# Mutating a nanobody against an XdhC-CoxI domain-containing protein

A phenylalanine lies among the strands that form most of the modelled binding site on the target, an XdhC-CoxI domain-containing protein. It shares that surface with aliphatic, polar and charged side chains.

Target sequence: MRDILPEIEKWQQEGEEIALATVVRASGSAPRPVGAKLAVTASGRMVGSVSGGCVEGAVFETAREVIKTGQPQLVHYGISDEMAWDVGLSCGGQIDVFIEKLV

Starting nanobody (VHH) sequence: QWQLVESGGGLVQAGGSLRLSCTASGFTFTDYLMGWYRQTAGNEREWVAFISDGGLTFYADSVKGRFTISRDNAKNTVYLQMNSLKPEDTAVYYCAAFPFGRNGLTHWGQGTPVTVSS

Backbone model:
Amino acid sequence: MRDILPEIEKWQQEGEEIALATVVRASGSAPRPVGAKLAVTASGRMVGSVSGGCVEGAVFETAREVIKTGQPQLVHYGISDEMAWDVGLSCGGQIDVFIEKLV
Amino acid sequence: QWQLVESGGGLVQAGGSLRLSCTASGFTFTDYLMGWYRQTAGNEREWVAFISDGGLTFYADSVKGRFTISRDNAKNTVYLQMNSLKPEDTAVYYCAAFPFGRNGLTHWGQGTPVTVSS
Repeated sequence: MRDILPEIEKWQQEGEEIALATVVRASGSAPRPVGAKLAVTASGRMVGSVSGGCVEGAVFETAREVIKTGQPQLVHYGISDEMAWDVGLSCGGQIDVFIEKLV
Repeated sequence: QWQLVESGGGLVQAGGSLRLSCTASGFTFTDYLMGWYRQTAGNEREWVAFISDGGLTFYADSVKGRFTISRDNAKNTVYLQMNSLKPEDTAVYYCAAFPFGRNGLTHWGQGTPVTVSS
């Protein structure tokens, strides 16, 4: 959190709408630990990481929806019981990410 | 079958406190993000707070600093301590369990009404 807080504060001063994504569960070879954060603005800015690049695009799309609705989401990423959707071999593991709108 | 049972709701004066409890059964409690929602008549349910299996907490801005969510994994119970209550907090409060991973359904309790009088 401390490593991204200055950018979040700057964006808040600029009037940006911001969503914050937090890893709330991680298993296997997940590249980022529980508590890792990514901040996303409605305008498309990002700081931090929840997956080291693997799913940040998908997180960005969901974050825009959360900003619009104000309703948080819990989203699941990685190699799961759906082997046909194995996007995580180079990224490893599975993560659950909680995405909320900052005010 | 799974079950979520809320308790602790009631009538309280503005500025007062209540503690809600929600006891879970029939599913693995630690596989769920637990939370509280609330609903007034004619409106959609509003998110209040979530807590992860490991104790990470998240709050809606309208309740930050006044409400505290906690969980006791040994008792399969999640709590909502509500302090400095306002009339705007009047609602039916619902316990919710959101599964980690892709294979599960959200579980909802039946709700416990809270009325905050001015």

All structures and effects on binding were computed, not measured, and each verdict reflects how a predicted interface was rated. Residues are numbered sequentially along each chain, not by an antibody scheme. Each step made one mutation in the best design so far.

1. F98H replaced a phenylalanine in the binder's CDR3. Its contacts were unknown, because the starting design could not be placed reliably on the target. Predicted affinity fell. The variant's placement was also uncertain, so no contact could explain the loss, and the starting design was kept.

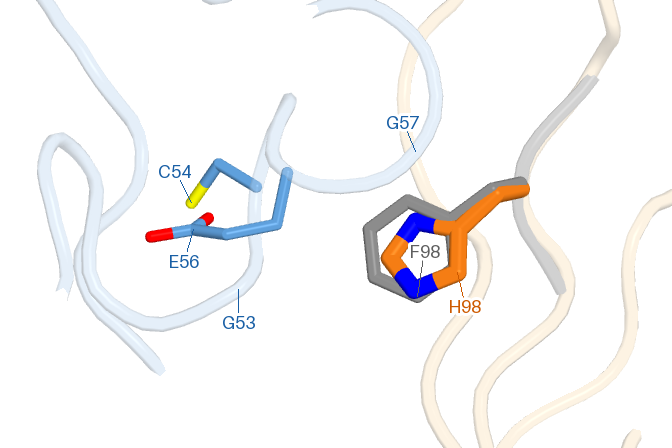
F98H near target C54 and E56, with the old binder laid onto the new pose, the old side chain gray, the new one orange and target residues blue. Only one of the repeated predictions is pictured each time, with dashes for its possible hydrogen bonds; a bond that most other predictions lack is treated as absent in the text.

2. L56E put a negative charge in place of a leucine in the binder's CDR2, whose partners were likewise undefined. The mutation was computed to be unfavorable and was dropped. Again there was no dependable complex to suggest a cause.

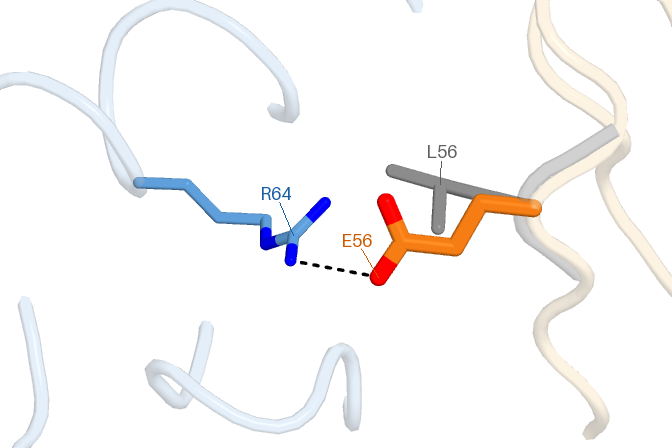
L56E and target R64, with the old binder laid onto the new pose.

3. R102S exchanged an arginine in the binder's CDR3, also without assignable contacts, for serine. Predicted affinity rose sharply, and this became the best design so far. The nanobody now had a well-defined position, in which its S102 just grazed target H76. So light a contact suggests that the gain came mainly from removing the arginine's bulk or charge.

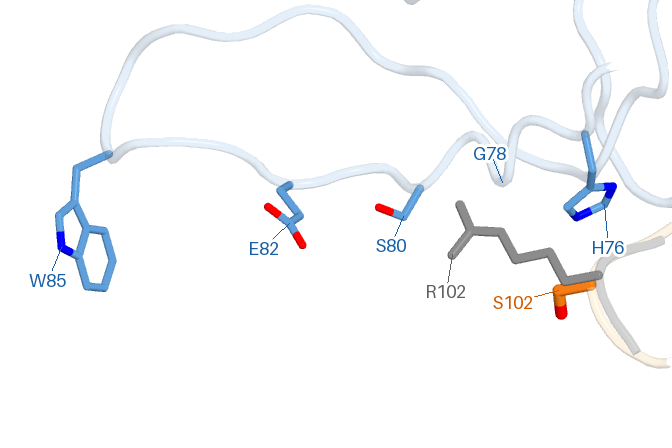
R102S with target H76, S80, E82 and W85.

4. F98H was tried again, now on the R102S design, where binder F98 lightly brushed target L74. It was expected to reduce affinity greatly and was not kept. The complex became uncertain, which the loss of such a slight contact hardly explains. The phenylalanine may have helped to hold CDR3 in shape.

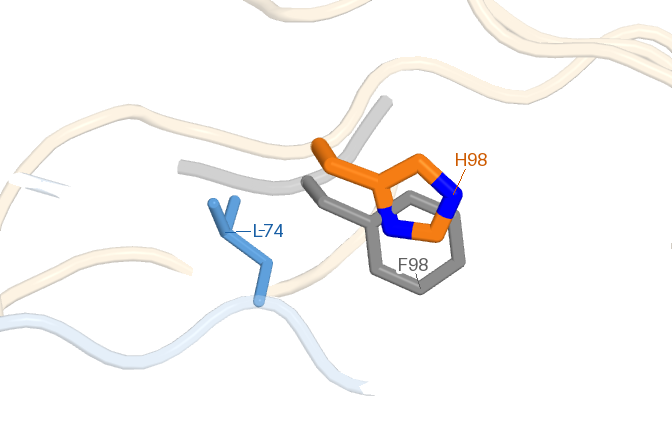
F98H beside target L74.

5. F58Y added a hydroxyl to a ring in the binder's CDR2 that rested against target T22, V24 and F98. Binding was predicted to weaken markedly, so the phenylalanine stayed. No reliable arrangement emerged for the variant. This largely nonpolar patch may have offered the hydroxyl neither room nor a suitable hydrogen-bond partner.

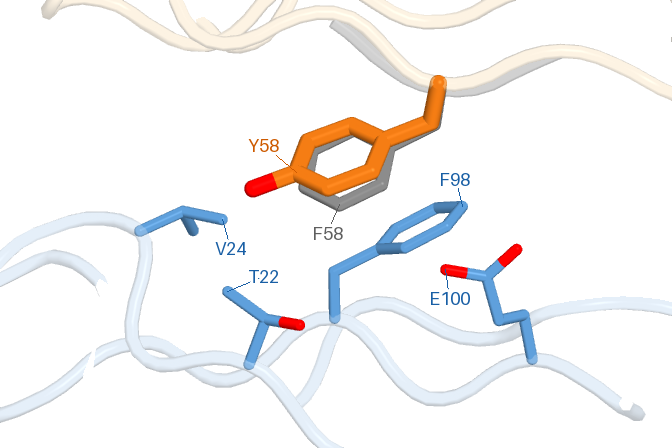
F58Y laid onto the earlier pose, with target T22, V24, F98 and E100.

6. D31Q replaced the aspartate in the binder's CDR1 that formed a salt bridge with target R25. Predicted affinity fell steeply, and the aspartate was retained. The variant had no settled position. Glutamine can hydrogen-bond to arginine but cannot balance its charge, so the ion pair was probably an important anchor.

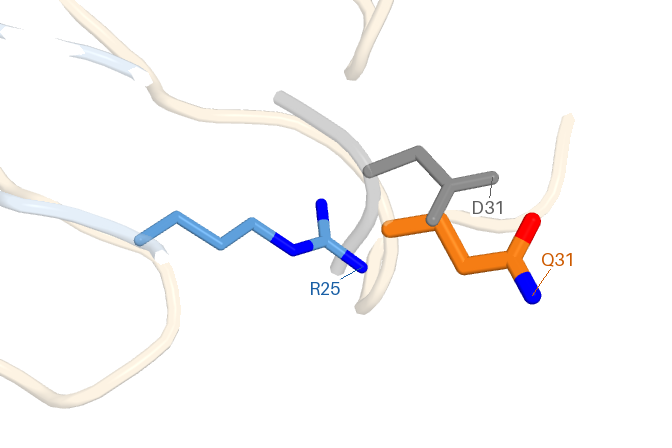
D31Q beside target R25.

7. L56I moved the branch point of the binder leucine that lay against target V24 and V34. Predicted affinity was essentially unchanged, and the leucine was carried forward. The isoleucine made only glancing contacts with target V23, V34 and G35. Nonpolar character apparently mattered more here than exact fit.

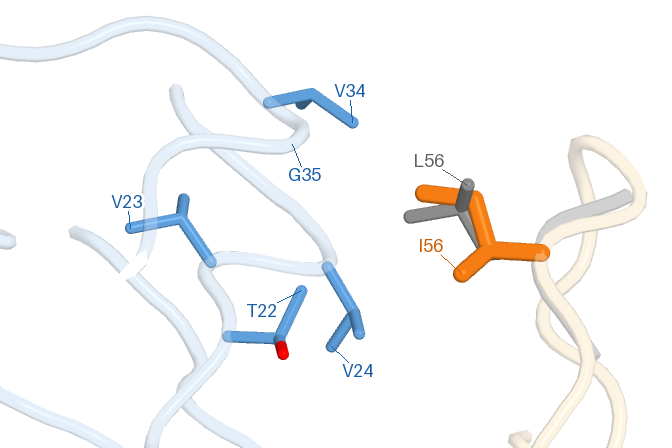
L56I with target V23, V24, V34 and G35.

8. F50I put an aliphatic side chain in place of a ring in the binder's CDR2 that pressed against target F98. The mutation was computed to be roughly neutral, so the best design so far stood. Isoleucine leaned on the same target ring, suggesting that this contact needed hydrophobic surface but not aromaticity.

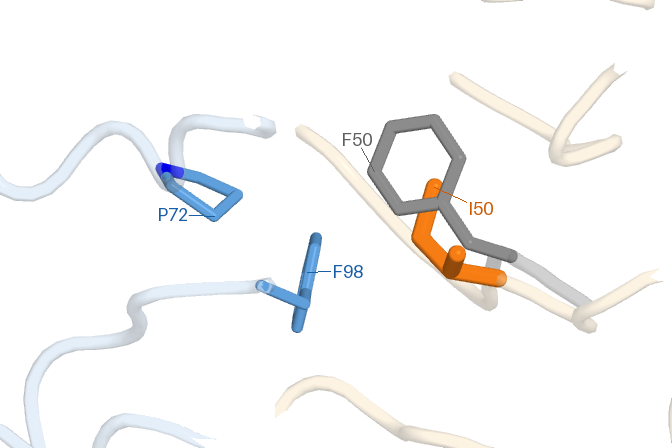
F50I with target P72 and F98.

9. L56E was repeated on the R102S design, where the binder leucine contacted target V24 and V34. It was computed to be strongly unfavorable and was discarded. The nanobody could no longer be placed with confidence. A carboxylate beside two valines would probably give up water without gaining a polar partner.

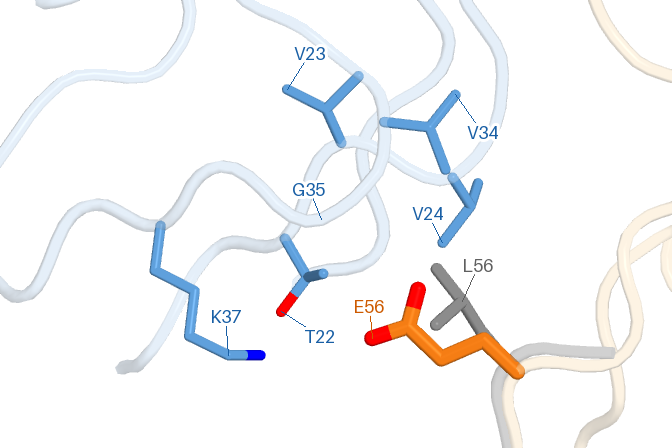
L56E laid onto the earlier pose, with target V24, V34 and K37.

10. F100S shortened a side chain in the binder's CDR3 that nestled among target V24, R25, L74 and D96. Predicted affinity dropped a long way, and the ring was kept. The variant's contacts could not be defined. Serine was presumably too small to span these target residues and cover their nonpolar parts.

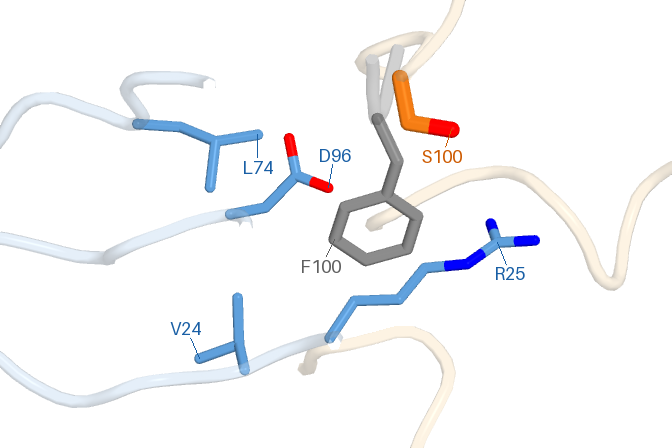
F100S laid onto the earlier pose, with target V24, R25, L74 and D96.

11. G101Q gave a side chain to the binder's CDR3 glycine, whose backbone hydrogen-bonded to target D96. The mutation was predicted to weaken binding severely and was set aside. No dependable binding mode remained. Glycine allows close approach and unusual backbone angles, either of which this hydrogen bond may have required.

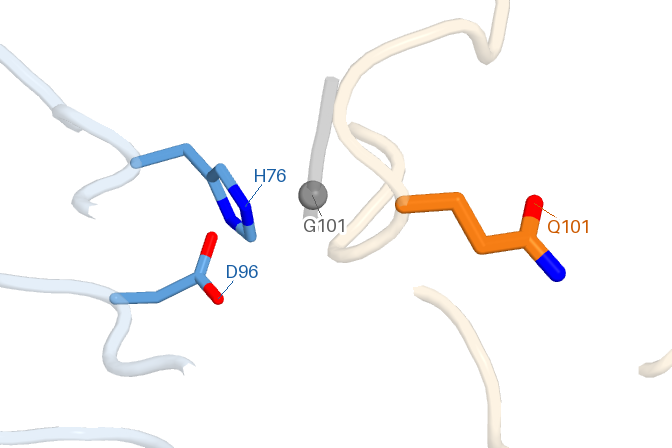
G101Q with target H76 and D96.

12. S52R placed a long, positive side chain in the binder's CDR2, where serine had only just reached target V24. A large fall in predicted affinity left the serine in place. The variant's position was uncertain. Arginine may have crowded the interface or been repelled by nearby target R25.

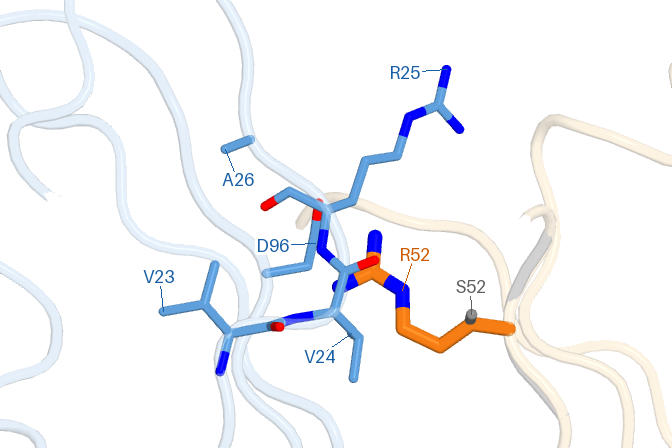
S52R laid onto the earlier pose, with target V24, R25 and D96.

13. F50W enlarged the binder ring that sat against target F98. This was expected to reduce affinity substantially, and it was not adopted. No trustworthy complex was obtained. Since phenylalanine and isoleucine had served about equally well, the likeliest problem was the size of tryptophan's double ring.

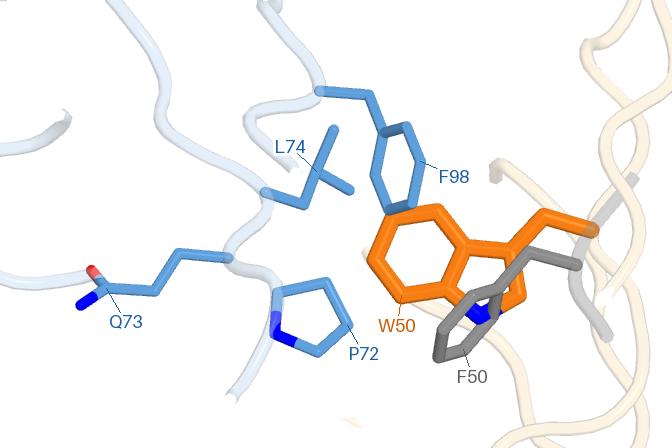
F50W with target P72, L74 and F98.

14. L56D substituted a short acidic residue for the binder leucine next to target V24 and V34. Predicted binding was much weaker, and the mutation was dropped. As with glutamate, the nanobody lost its defined position. The shared result pointed to a mismatch between charge and a nonpolar surface, whatever the side chain's length.

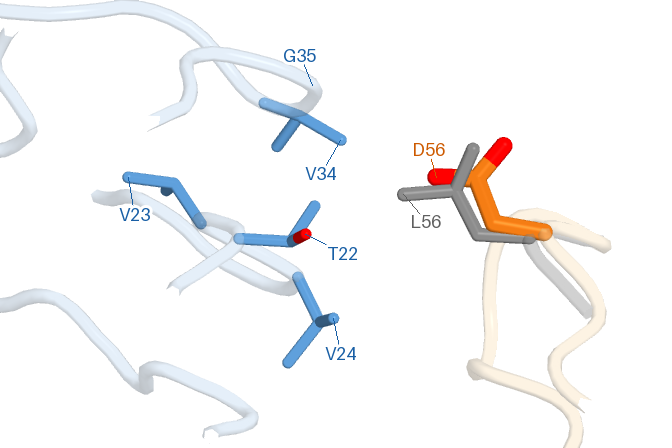
L56D laid onto the earlier pose, with target V23, V24 and V34.

15. F100Y added a hydroxyl to the binder ring that contacted target V24, R25, L74 and D96. The mutation was expected to enhance affinity greatly, and it joined R102S in the best design so far. Tyrosine still lay against target R25, L74 and D96, though no longer against V24. It probably preserved the ring's packing while better suiting the two charged neighbors. No new hydrogen bond was identified, however, so the contacts did not fully explain the gain.

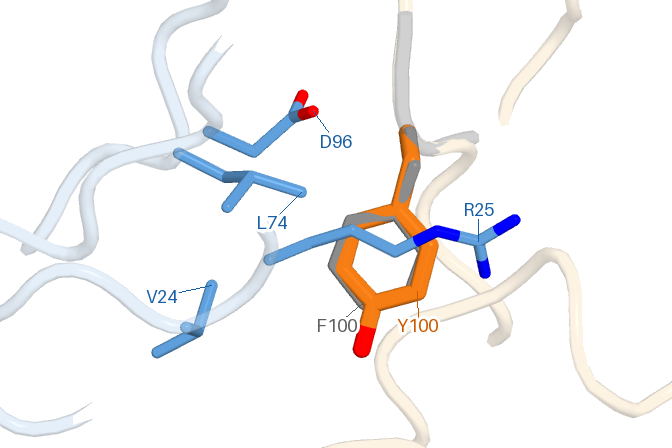
F100Y with target V24, R25, L74 and D96.

16. L56N introduced a neutral amide into the R102S+F100Y design, where the binder leucine rested on target V24. Predicted affinity fell heavily, so leucine remained. The variant could not be positioned reliably. Together with the two acids and isoleucine, this suggested that polarity was poorly tolerated here even without a charge.

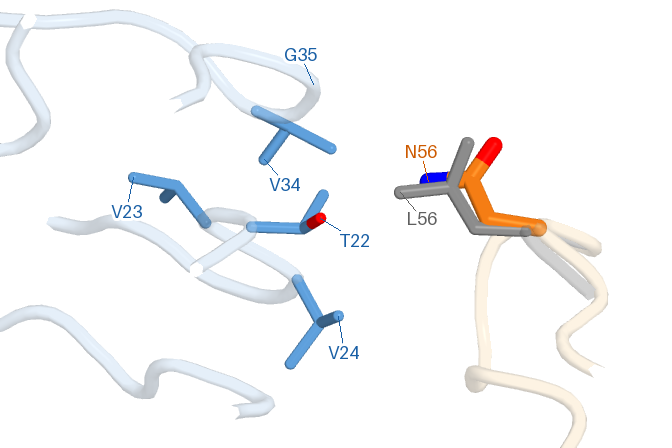
L56N laid onto the earlier pose, with target V23, V24 and V34.

17. F58Y was revisited on the R102S+F100Y design, with the binder ring still against target T22, V24 and F98. Once more it was computed to be highly unfavorable and was not kept. The complex was again ill-defined. The contrast with step 15 suggests that a tyrosine hydroxyl can suit polar surroundings yet be costly on a mostly nonpolar patch.

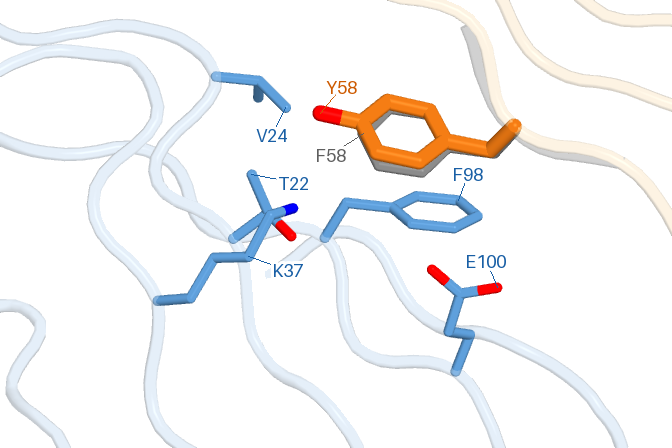
F58Y laid onto the earlier pose, with target T22, V24, K37, F98 and E100.

18. Y100R swapped the binder tyrosine lying against target R25, L74 and D96 for arginine. Binding was predicted to weaken drastically, and tyrosine was retained. No clear placement was found. Arginine could in principle have paired with target D96, but it removed the ring and probably brought a positive charge close to target R25.

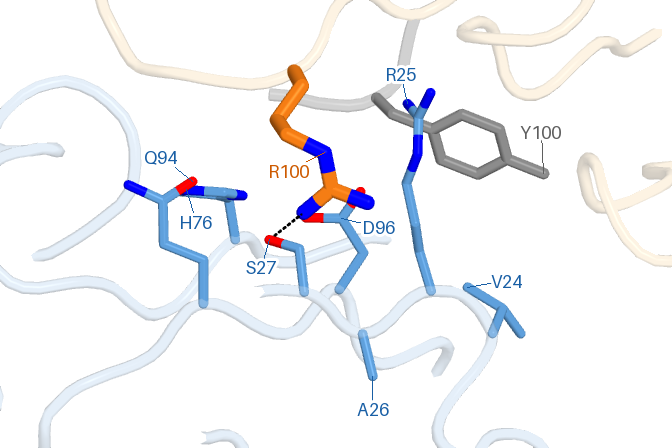
Y100R laid onto the earlier pose, with target V24, R25, H76 and D96.

The best design overall was R102S+F100Y, which had a confidently modelled interface and far higher predicted affinity than the starting nanobody.

Final sequence: QWQLVESGGGLVQAGGSLRLSCTASGFTFTDYLMGWYRQTAGNEREWVAFISDGGLTFYADSVKGRFTISRDNAKNTVYLQMNSLKPEDTAVYYCAAFPYGSNGLTHWGQGTPVTVSS

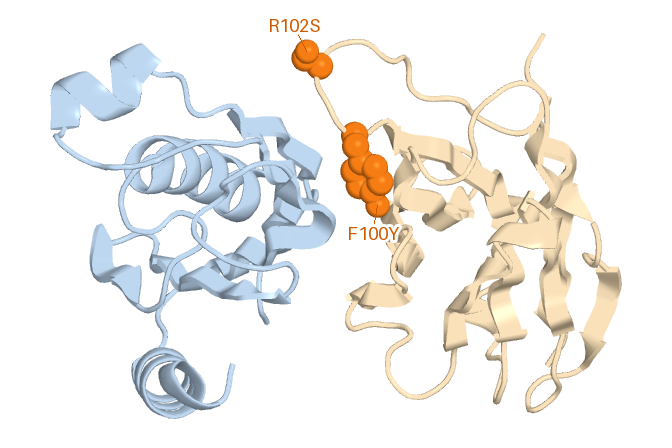
The final complex, with the target pale blue, the binder pale orange and the side chains changed by R102S+F100Y as orange spheres.

Against this target, the predictions favored a binder that covered the nonpolar strand surface with hydrophobic side chains of suitable size. Binder position 58 preferred phenylalanine to tyrosine against target T22, V24 and F98. Binder position 50 accepted phenylalanine or isoleucine, and position 56 leucine or isoleucine. Three untested binder residues extended the modelled interface: L33 on target L74 and F98, W47 on target P72, and D61 on target V103.

At the charged part of the site, target R25 formed salt bridges with binder D31 and D53 and a backbone hydrogen bond with binder T30. Of these three, only D31 was varied, and the acid was preferred. In the binder's CDR3, the predictions favored phenylalanine at 98, an aromatic ring at 100 with tyrosine best, glycine at 101 next to target D96, and the small serine at 102. They argued against polar side chains at binder position 56, a hydroxyl on the ring at 58, tryptophan at 50, and arginine at 52, 100 or 102.